Substitutions in a minibinder against a Streptococcus N-acetyltransferase

The target was an N-acetyltransferase from Streptococcus: MSVVKIRSQEPSDGPALFQLYAQQGWDSFSQELLEQLLTASHWLMLEQEGQIIGSARYLTDGLRTVYLCELLVKAEYRRQGYGSQLMAELRRRYPGLRIDLISGADIFYDSLKMTRRGMGYRSKPEI

The starting design was an 85-residue minibinder: SRPPSPKEKEKTAELFEVLEKVLNSPKFSEEEKEKIRKLREIFKKEGVNINHLDKVSYIVKDKDKKLYERLLKVAAFFGDEVQEN

Predicted complex (target, then binder):
């Protein structure tokens, strides 16, 4: 098995991230938007032999809160515990901060000993 | 697709053992057991998916603490969450 590692984003990651997000059908993320988000937010990349096979995008003030925006493992690399590895790395980098998110699968975050705090709300942009 | 690793095989077997215990338990209604049977067939055909596992957990969580704790260990391994905000 090739070694899998986790690293921060690099400026050249944009095309690979676009392919990762497009494969998931996340059409709201153009390549141009993802290139801008590389600098506007924080990223962990899950990498195997130079290939990005997963990512976590998050926001933080570095003082109180980490907000997880997306967590994604490439379909072919699922069912190997990599989502948990990305979350563990996030916790390792920010041990004194809370990690907040809107859950897509409560059992996963329960398994990480996170606590449901309430419902999430989202506004839609107005024209 | 690649063959499952020994650890994936172990976690998958654990999940199916939990599902069998749910199906044989008086704690769950026939309606709940039917949902579990449908999810079991999906797991057999498509493999374990964290979103379908989450549906199992909603059935089990408030009715059997020990089975729920077993599901948590399975979910930690299959936690390749797909989440968009």
């Amino acid at each position: 098995m090739s070694v899998v590692k986790i690293r921060s984003q690099e400026p050249s990651d944009g095309p690979a991230l676009f392919q990762l997000y497009a494969q998931q059908g996340w059409d709201s993320f153009s390549q141009e938007l993802l290139e801008q988000l590389l600098t506007a937010s924080h990223w962990l990349m899950l990498e195997q032999e130079g290939q990005i096979i997963g990512s976590a995008r998050y926001l933080t003030d570095g003082l109180r809160t980490v907000y997880l925006c997306e967590l994604l493992v490439k379909a072919e690399y699922r069912r190997q515990g990599y989502g948990s590895q990305l979350m563990a790395e996030l916790r390792r980098r920010y041990p004194g901060l809370r990690i907040d998110l809107i859950s897509g699968a409560d059992i996963f975050y329960d398994s990480l000993k996170m606590t449901r705090r309430g419902m999430g709300y989202r506004s839609k942009p107005e024209i | 697709s690649r063959p499952p690793s020994p650890k994936e095989k172990e976690k998958t077997a654990e999940l199916f053992e939990v599902l069998e215990k749910v199906l044989n338990s008086p704690k769950f209604s026939e309606e709940e057991k039917e949902k579990i049977r449908k999810l079991r067939e999906i797991f057999k055909k498509e493999g374990v998916n964290i979103n379908h596992l989450d549906k199992v957990s909603y059935i089990v969580k408030d009715k059997d603490k020990k089975l729920y704790e077993r599901l948590l260990k399975v979910a930690a391994f299959f936690g390749d969450e797909v989440q968009e905000n």

All structures and outcomes below were predicted by computation, and none was checked by experiment.

The first mutant, V48Q, altered a binder loop residue whose backbone hydrogen-bonded to target Arg79. It ranked about the same as the starting design, which remained the running best. Gln48 kept the bond, as expected for a contact made without the side chain.

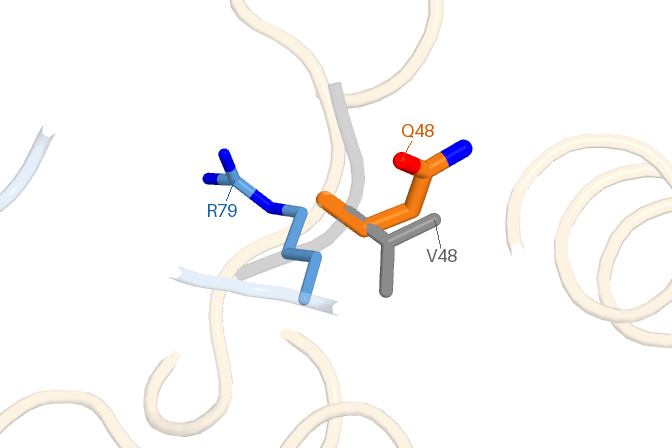
V48Q beside target Arg79, with the old side chain gray, the new one orange and the target blue. Only one of the repeated predictions is pictured each time, with dashes for its possible hydrogen bonds; the text follows the consensus of the predictions, so the two can differ.

E81Y/Q83V changed the binder's C-terminal tail, where Glu81 lay against target Leu71, Gly104, Phe108 and Tyr109, and Gln83 hydrogen-bonded to target Leu71, Ile102 and Tyr109. Predicted binding was essentially unchanged. Tyr81 moved to target Arg78 and Val83 made only glancing contact, suggesting that the original interactions were dispensable.

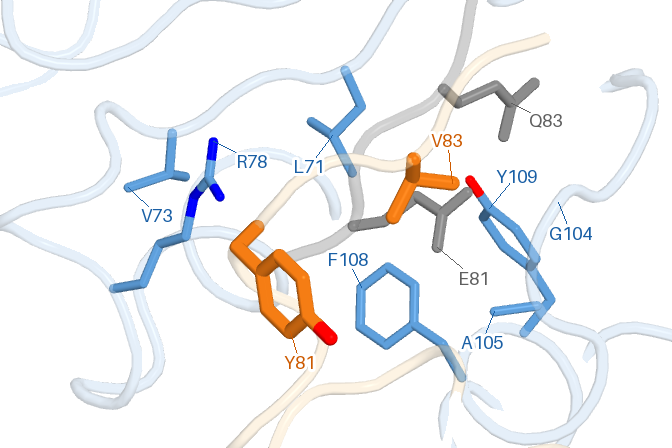
E81Y/Q83V with target Leu71, Arg78, Gly104 and Tyr109.

D54L/N85L replaced binder Asp54 in helix 3, which hydrogen-bonded to the backbone of target Asp106 and Ile107, and the terminal Asn85, which bonded to target Leu68 and Cys69. This mutant ranked worse. Both leucines touched the target, but those bonds disappeared. Leucine's inability to accept backbone hydrogen bonds may have mattered at position 54, although neither substitution was tested alone.

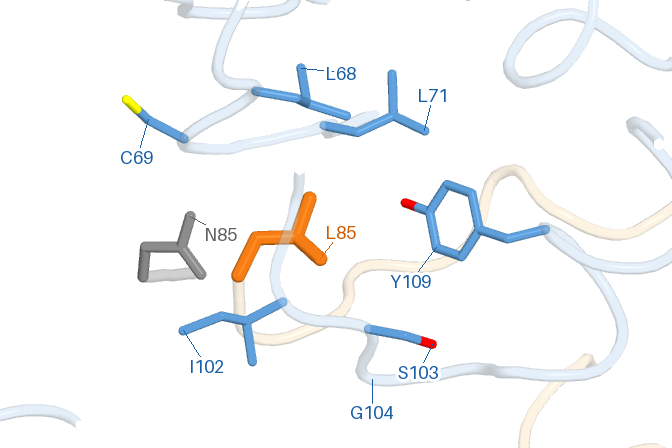
N85L with target Leu68, Cys69, Ile102 and Ser103.

Q83S/E84R altered the tail's strand, replacing Gln83, with its bonds to target Leu71, Ile102 and Tyr109, and Glu84, which contacted target Trp26, Ser28 and Phe29. Little change in affinity was expected. Ser83 only grazed the target and Arg84 retained just Trp26, but new backbone bonds from binder Asp80 and Val82 may have compensated.

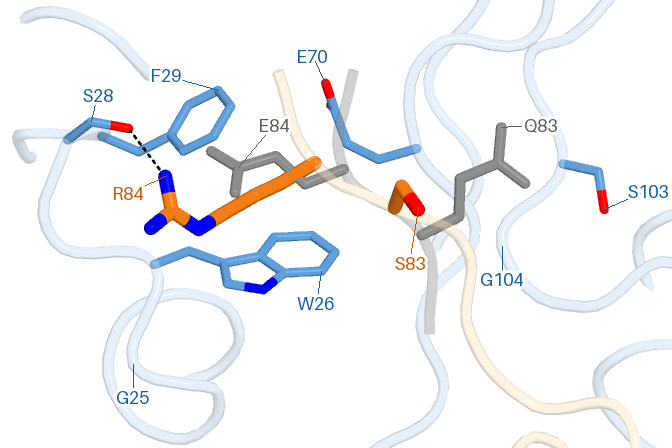
Q83S/E84R with target Trp26, Ser28, Phe29 and Gly104.

R2A/A75M replaced binder Arg2, a loop residue contacting target Glu76 and Gln80, and Ala75 in helix 4, which rested on target Ile107. The mutant ranked far worse. No reliable binding arrangement emerged, so the cause was uncertain: methionine may have crowded Ile107, or the arginine contacts may have been needed.

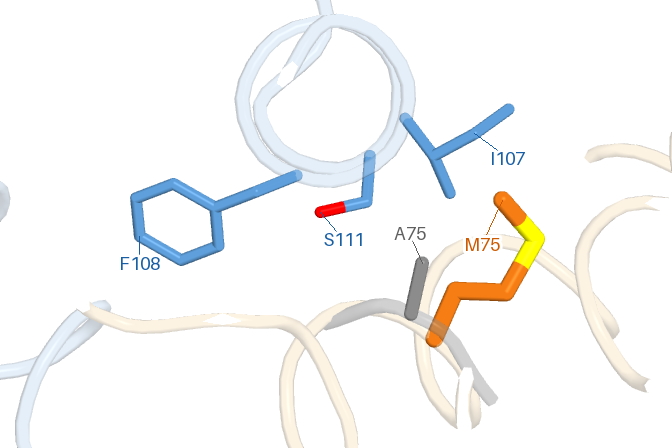
A75M with target Ile107, Phe108 and Ser111.

In D80E/V82M, the replaced tail residues were Asp80, which contacted target Val73, Arg78 and Arg79, and Val82, which touched target Gln24, Trp26 and Leu72. The ranking hardly moved. Glu80 and Met82 gained backbone bonds to target Val73 and Leu71, respectively, perhaps offset by binder Glu81 leaving target Gly104 and Phe108.

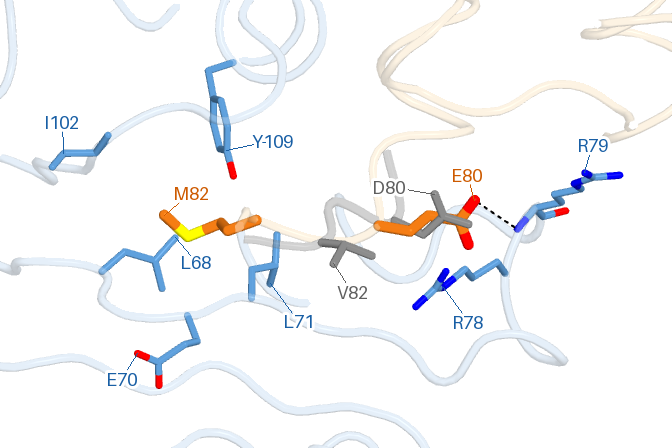
D80E/V82M with target Leu68, Glu70, Leu71 and Arg78.

V48A/L72K shortened binder Val48, backbone-bonded to target Arg79, and replaced Leu72 in helix 4, which lay against target Asp110 and Ser111. The mutant was predicted to bind better and became the running best. Ala48 kept its bond, Lys72 additionally reached target Ile107, and the tail shifted. Lysine plausibly suited this site by combining a long nonpolar stem with a positive charge near Asp110, but no salt bridge was seen and its contribution was not isolated.

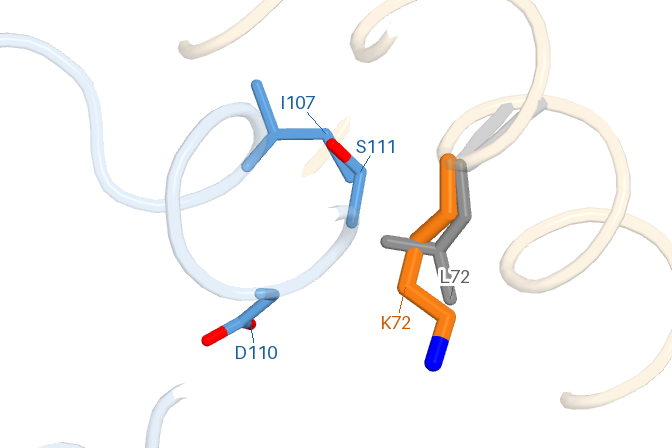
L72K with target Ile107, Asp110 and Ser111.

N85G removed the side chain of binder Asn85, whose backbone now bonded to target Arg122. Predicted binding stayed about level. Gly85 bonded to target Glu70 instead, suggesting that the terminus could exchange partners at little cost.

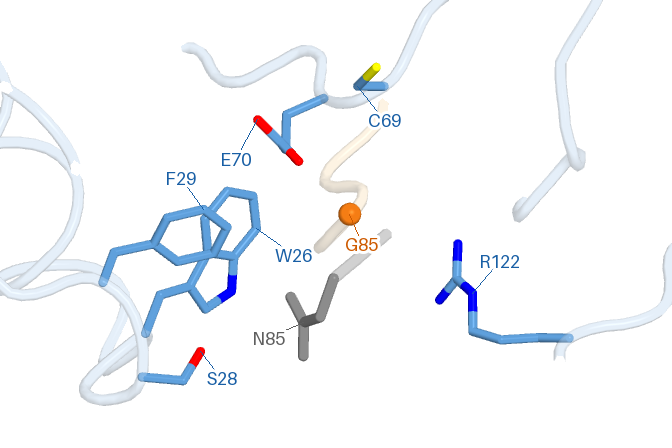
N85G with target Cys69, Glu70 and Arg122.

N85S placed a small polar residue at the same binder position, beside target Arg122. It ranked alongside the running best and was not kept. Ser85 preserved the backbone bond, which apparently did not require asparagine.

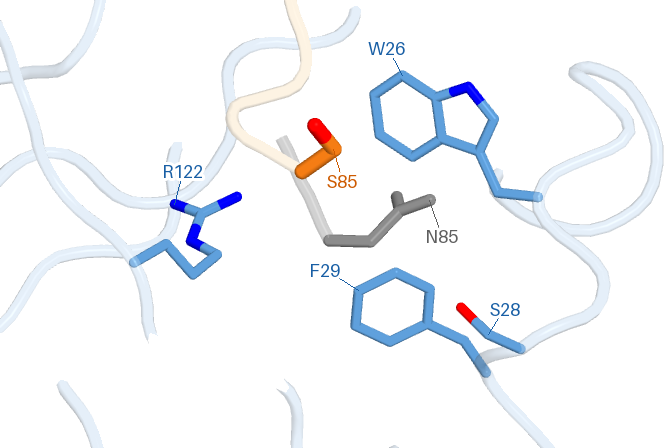
N85S with target Trp26, Phe29 and Arg122.

V82D introduced a charge at binder Val82, which now paired with the backbone of target Leu71 and touched Tyr109. Predicted binding was stronger, and the substitution was carried forward. Asp82 kept the pairing and added hydrogen bonds to target Tyr109 and the Gly104 backbone. These probably explained the gain, since neither valine nor the earlier methionine offered a comparable acceptor.

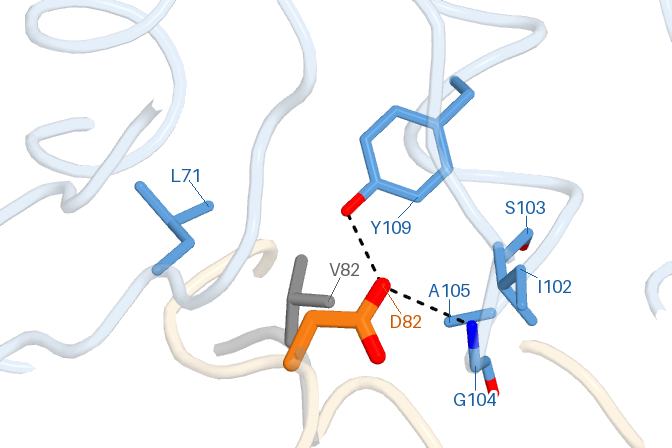
V82D with target Leu71, Gly104 and Tyr109.

I50L exchanged binder Ile50, seated in helix 3 against target Ala105 and Phe108, for its isomer. The mutant was predicted to bind far worse. Leu50 touched the same residues, while binder Arg2 lost its bond to target Glu76. The contacts did not explain so large a drop, though isoleucine's branching may have fitted more closely.

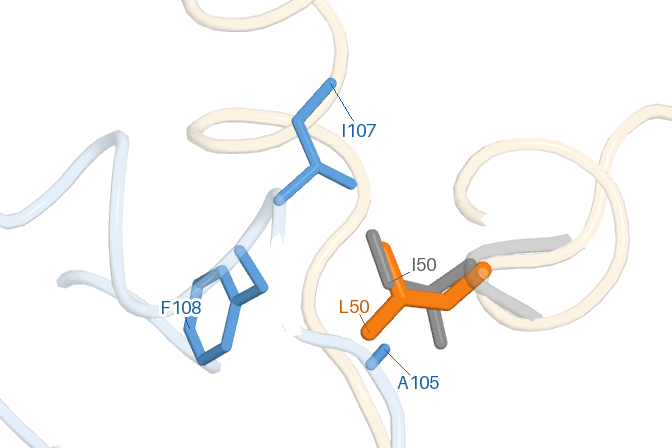
I50L with target Ala105, Ile107 and Phe108.

K72L/E81D reverted binder Lys72, which lay across target Ile107, Asp110 and Ser111, and shortened Glu81, then contacting target Gln24 and Arg78. The pair was expected to reduce affinity. Leu72 lost Ile107, and Asp81 turned toward target Gly104 and Tyr109. The result fitted a useful role for lysine, although Asp81 could also have been responsible.

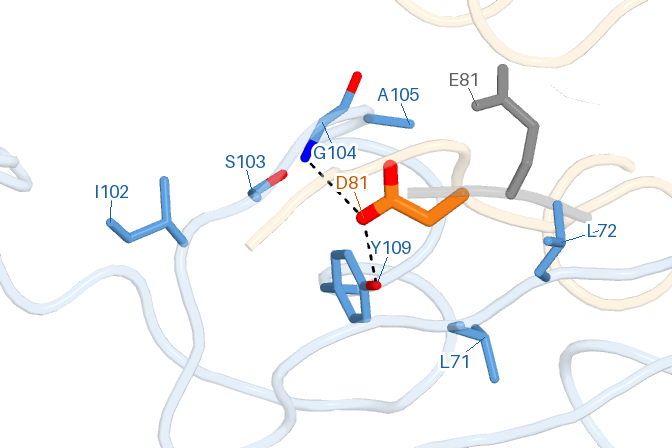
E81D with target Leu71, Gly104 and Tyr109.

D80G/N85S replaced binder Asp80, which contacted target Val73, Arg78 and Arg79, and Asn85, by then only brushing target Arg122. This mutant ranked better and became the running best. Gly80 made little contact, but binder Glu81 took over the backbone pairing with Val73, and Ser85 hydrogen-bonded to target Leu68, Cys69, Ile102 and Arg122. Binder Asp82 gave up its bonds to target Gly104 and Tyr109. Because N85S alone had been neutral in an earlier design, glycine's flexibility may have let the tail settle where serine became useful.

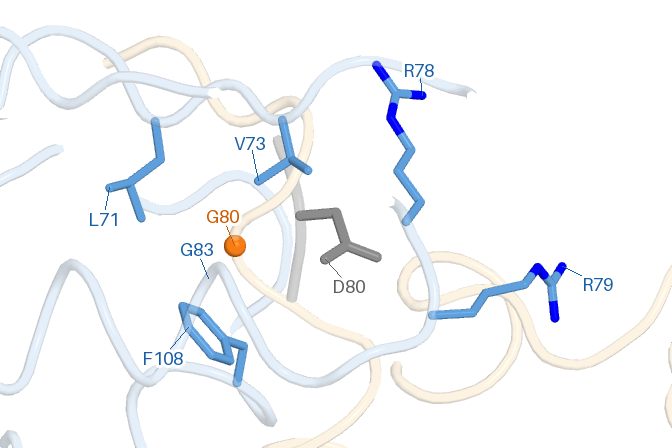
D80G with target Val73, Arg78 and Arg79.

L71Y/E84D enlarged binder Leu71 in helix 4, which grazed target Ile107, and shortened Glu84, which lay against target Trp26 and Glu70. The ranking was much worse. The complex could not be modelled with confidence, leaving it unclear whether the bulky ring or the shorter acid was responsible.

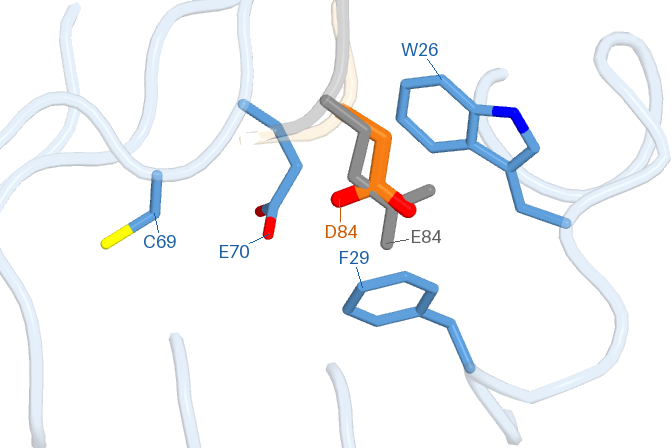
E84D with target Trp26, Phe29 and Glu70.

N51E added a charge to helix 3, where binder Asn51 lightly touched target Gly104 and Ala105. Expected affinity was similar, and the running best was retained. Glu51 formed no lasting contact, consistent with a peripheral position.

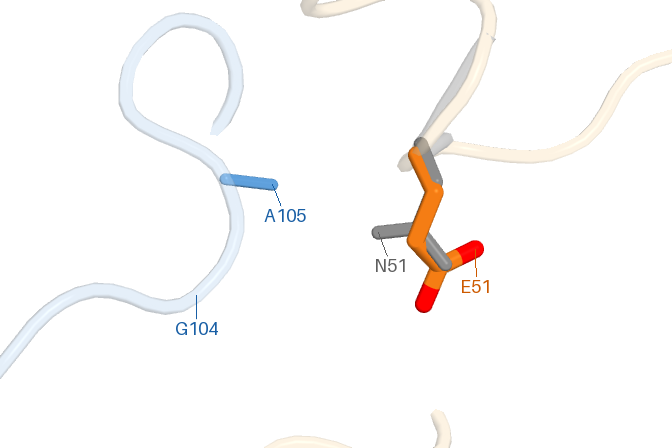
N51E with target Gly104 and Ala105.

N49S/E81A trimmed two binder loop residues: Asn49, at the edge of target Arg79, and Glu81, which contacted target Val73 and Arg78 and bonded to the Arg79 backbone. The mutant was expected to be a weaker binder. Ser49 had no stable partner, and Ala81 kept its backbone pairing with Val73 but lost the Arg79 bond, as did binder Glu46. A looser hold on that target loop was a possible cause.

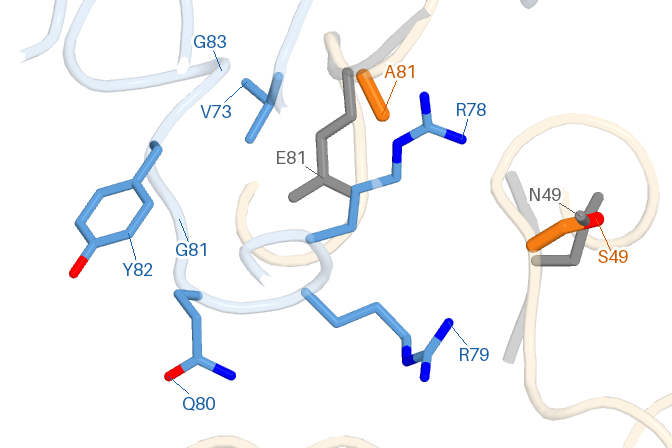
N49S/E81A with target Val73, Arg78 and Arg79.

F78L/E81D replaced binder Phe78 in helix 4, which leaned on target Arg79, and shortened Glu81 beside target Val73, Arg78 and Arg79. Predicted binding was weaker. Both new residues kept their predecessors' contacts, offering no direct explanation. As in the preceding mutant, binder Glu46 lost its Arg79 bond and binder Asp54 approached the like-charged target Asp106, either of which may have contributed.

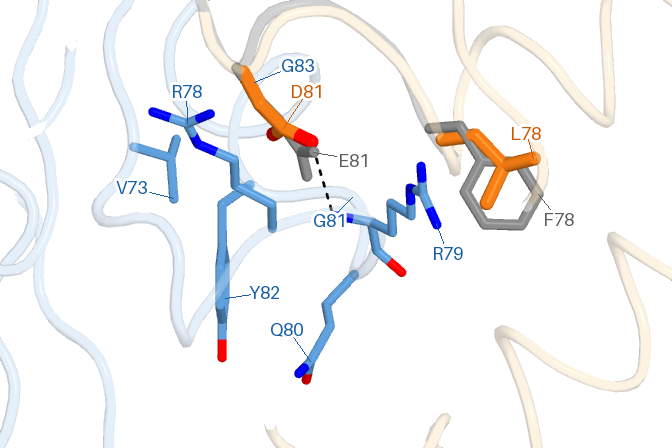
F78L/E81D with target Val73, Arg78 and Arg79.

The best design overall carried V48A/L72K/D80G/V82D/N85S, ranked far better than the start and had a confidently predicted interface. Its sequence was: SRPPSPKEKEKTAELFEVLEKVLNSPKFSEEEKEKIRKLREIFKKEGANINHLDKVSYIVKDKDKKLYERLKKVAAFFGGEDQES

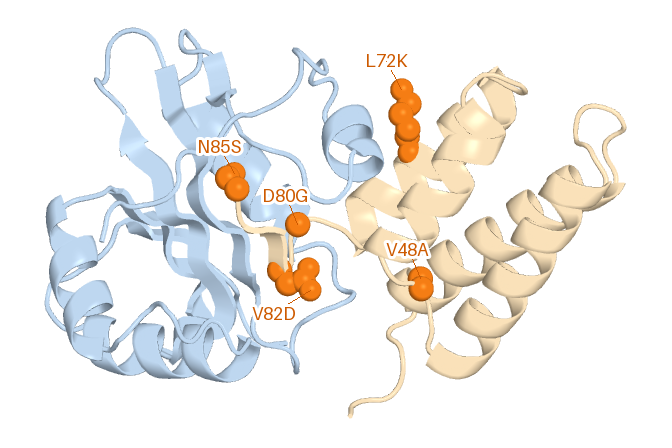
The final complex, with the target pale blue, the binder pale orange and the substituted side chains as orange spheres.

Taken together, the predictions favored a close fit around target Ala105, Ile107 and Phe108, with isoleucine at binder position 50 and probably a small residue at 75. Polar side chains bordered this patch: binder Asp54 bonded to the target backbone, Tyr58 to target Asp106, and Lys61 and Tyr68 to target Asp110, with binder Lys72 alongside. The target loop around Arg79 was held by binder Arg2, the acids Glu8 and Glu81, and the aromatic Phe77 and Phe78.

In the binder's tail, the predictions favored backbone pairing with target Cys69, Leu71 and Val73, supported by a flexible Gly80, an acidic Asp82 and a small polar Ser85. Binder positions 48 and 51 tolerated the changes tried. The clearest substitution to avoid was I50L. Mutants that enlarged binder residue 71 or 75, made 54 hydrophobic or shortened Glu81 also ranked worse, although each carried a second substitution that could have caused the loss.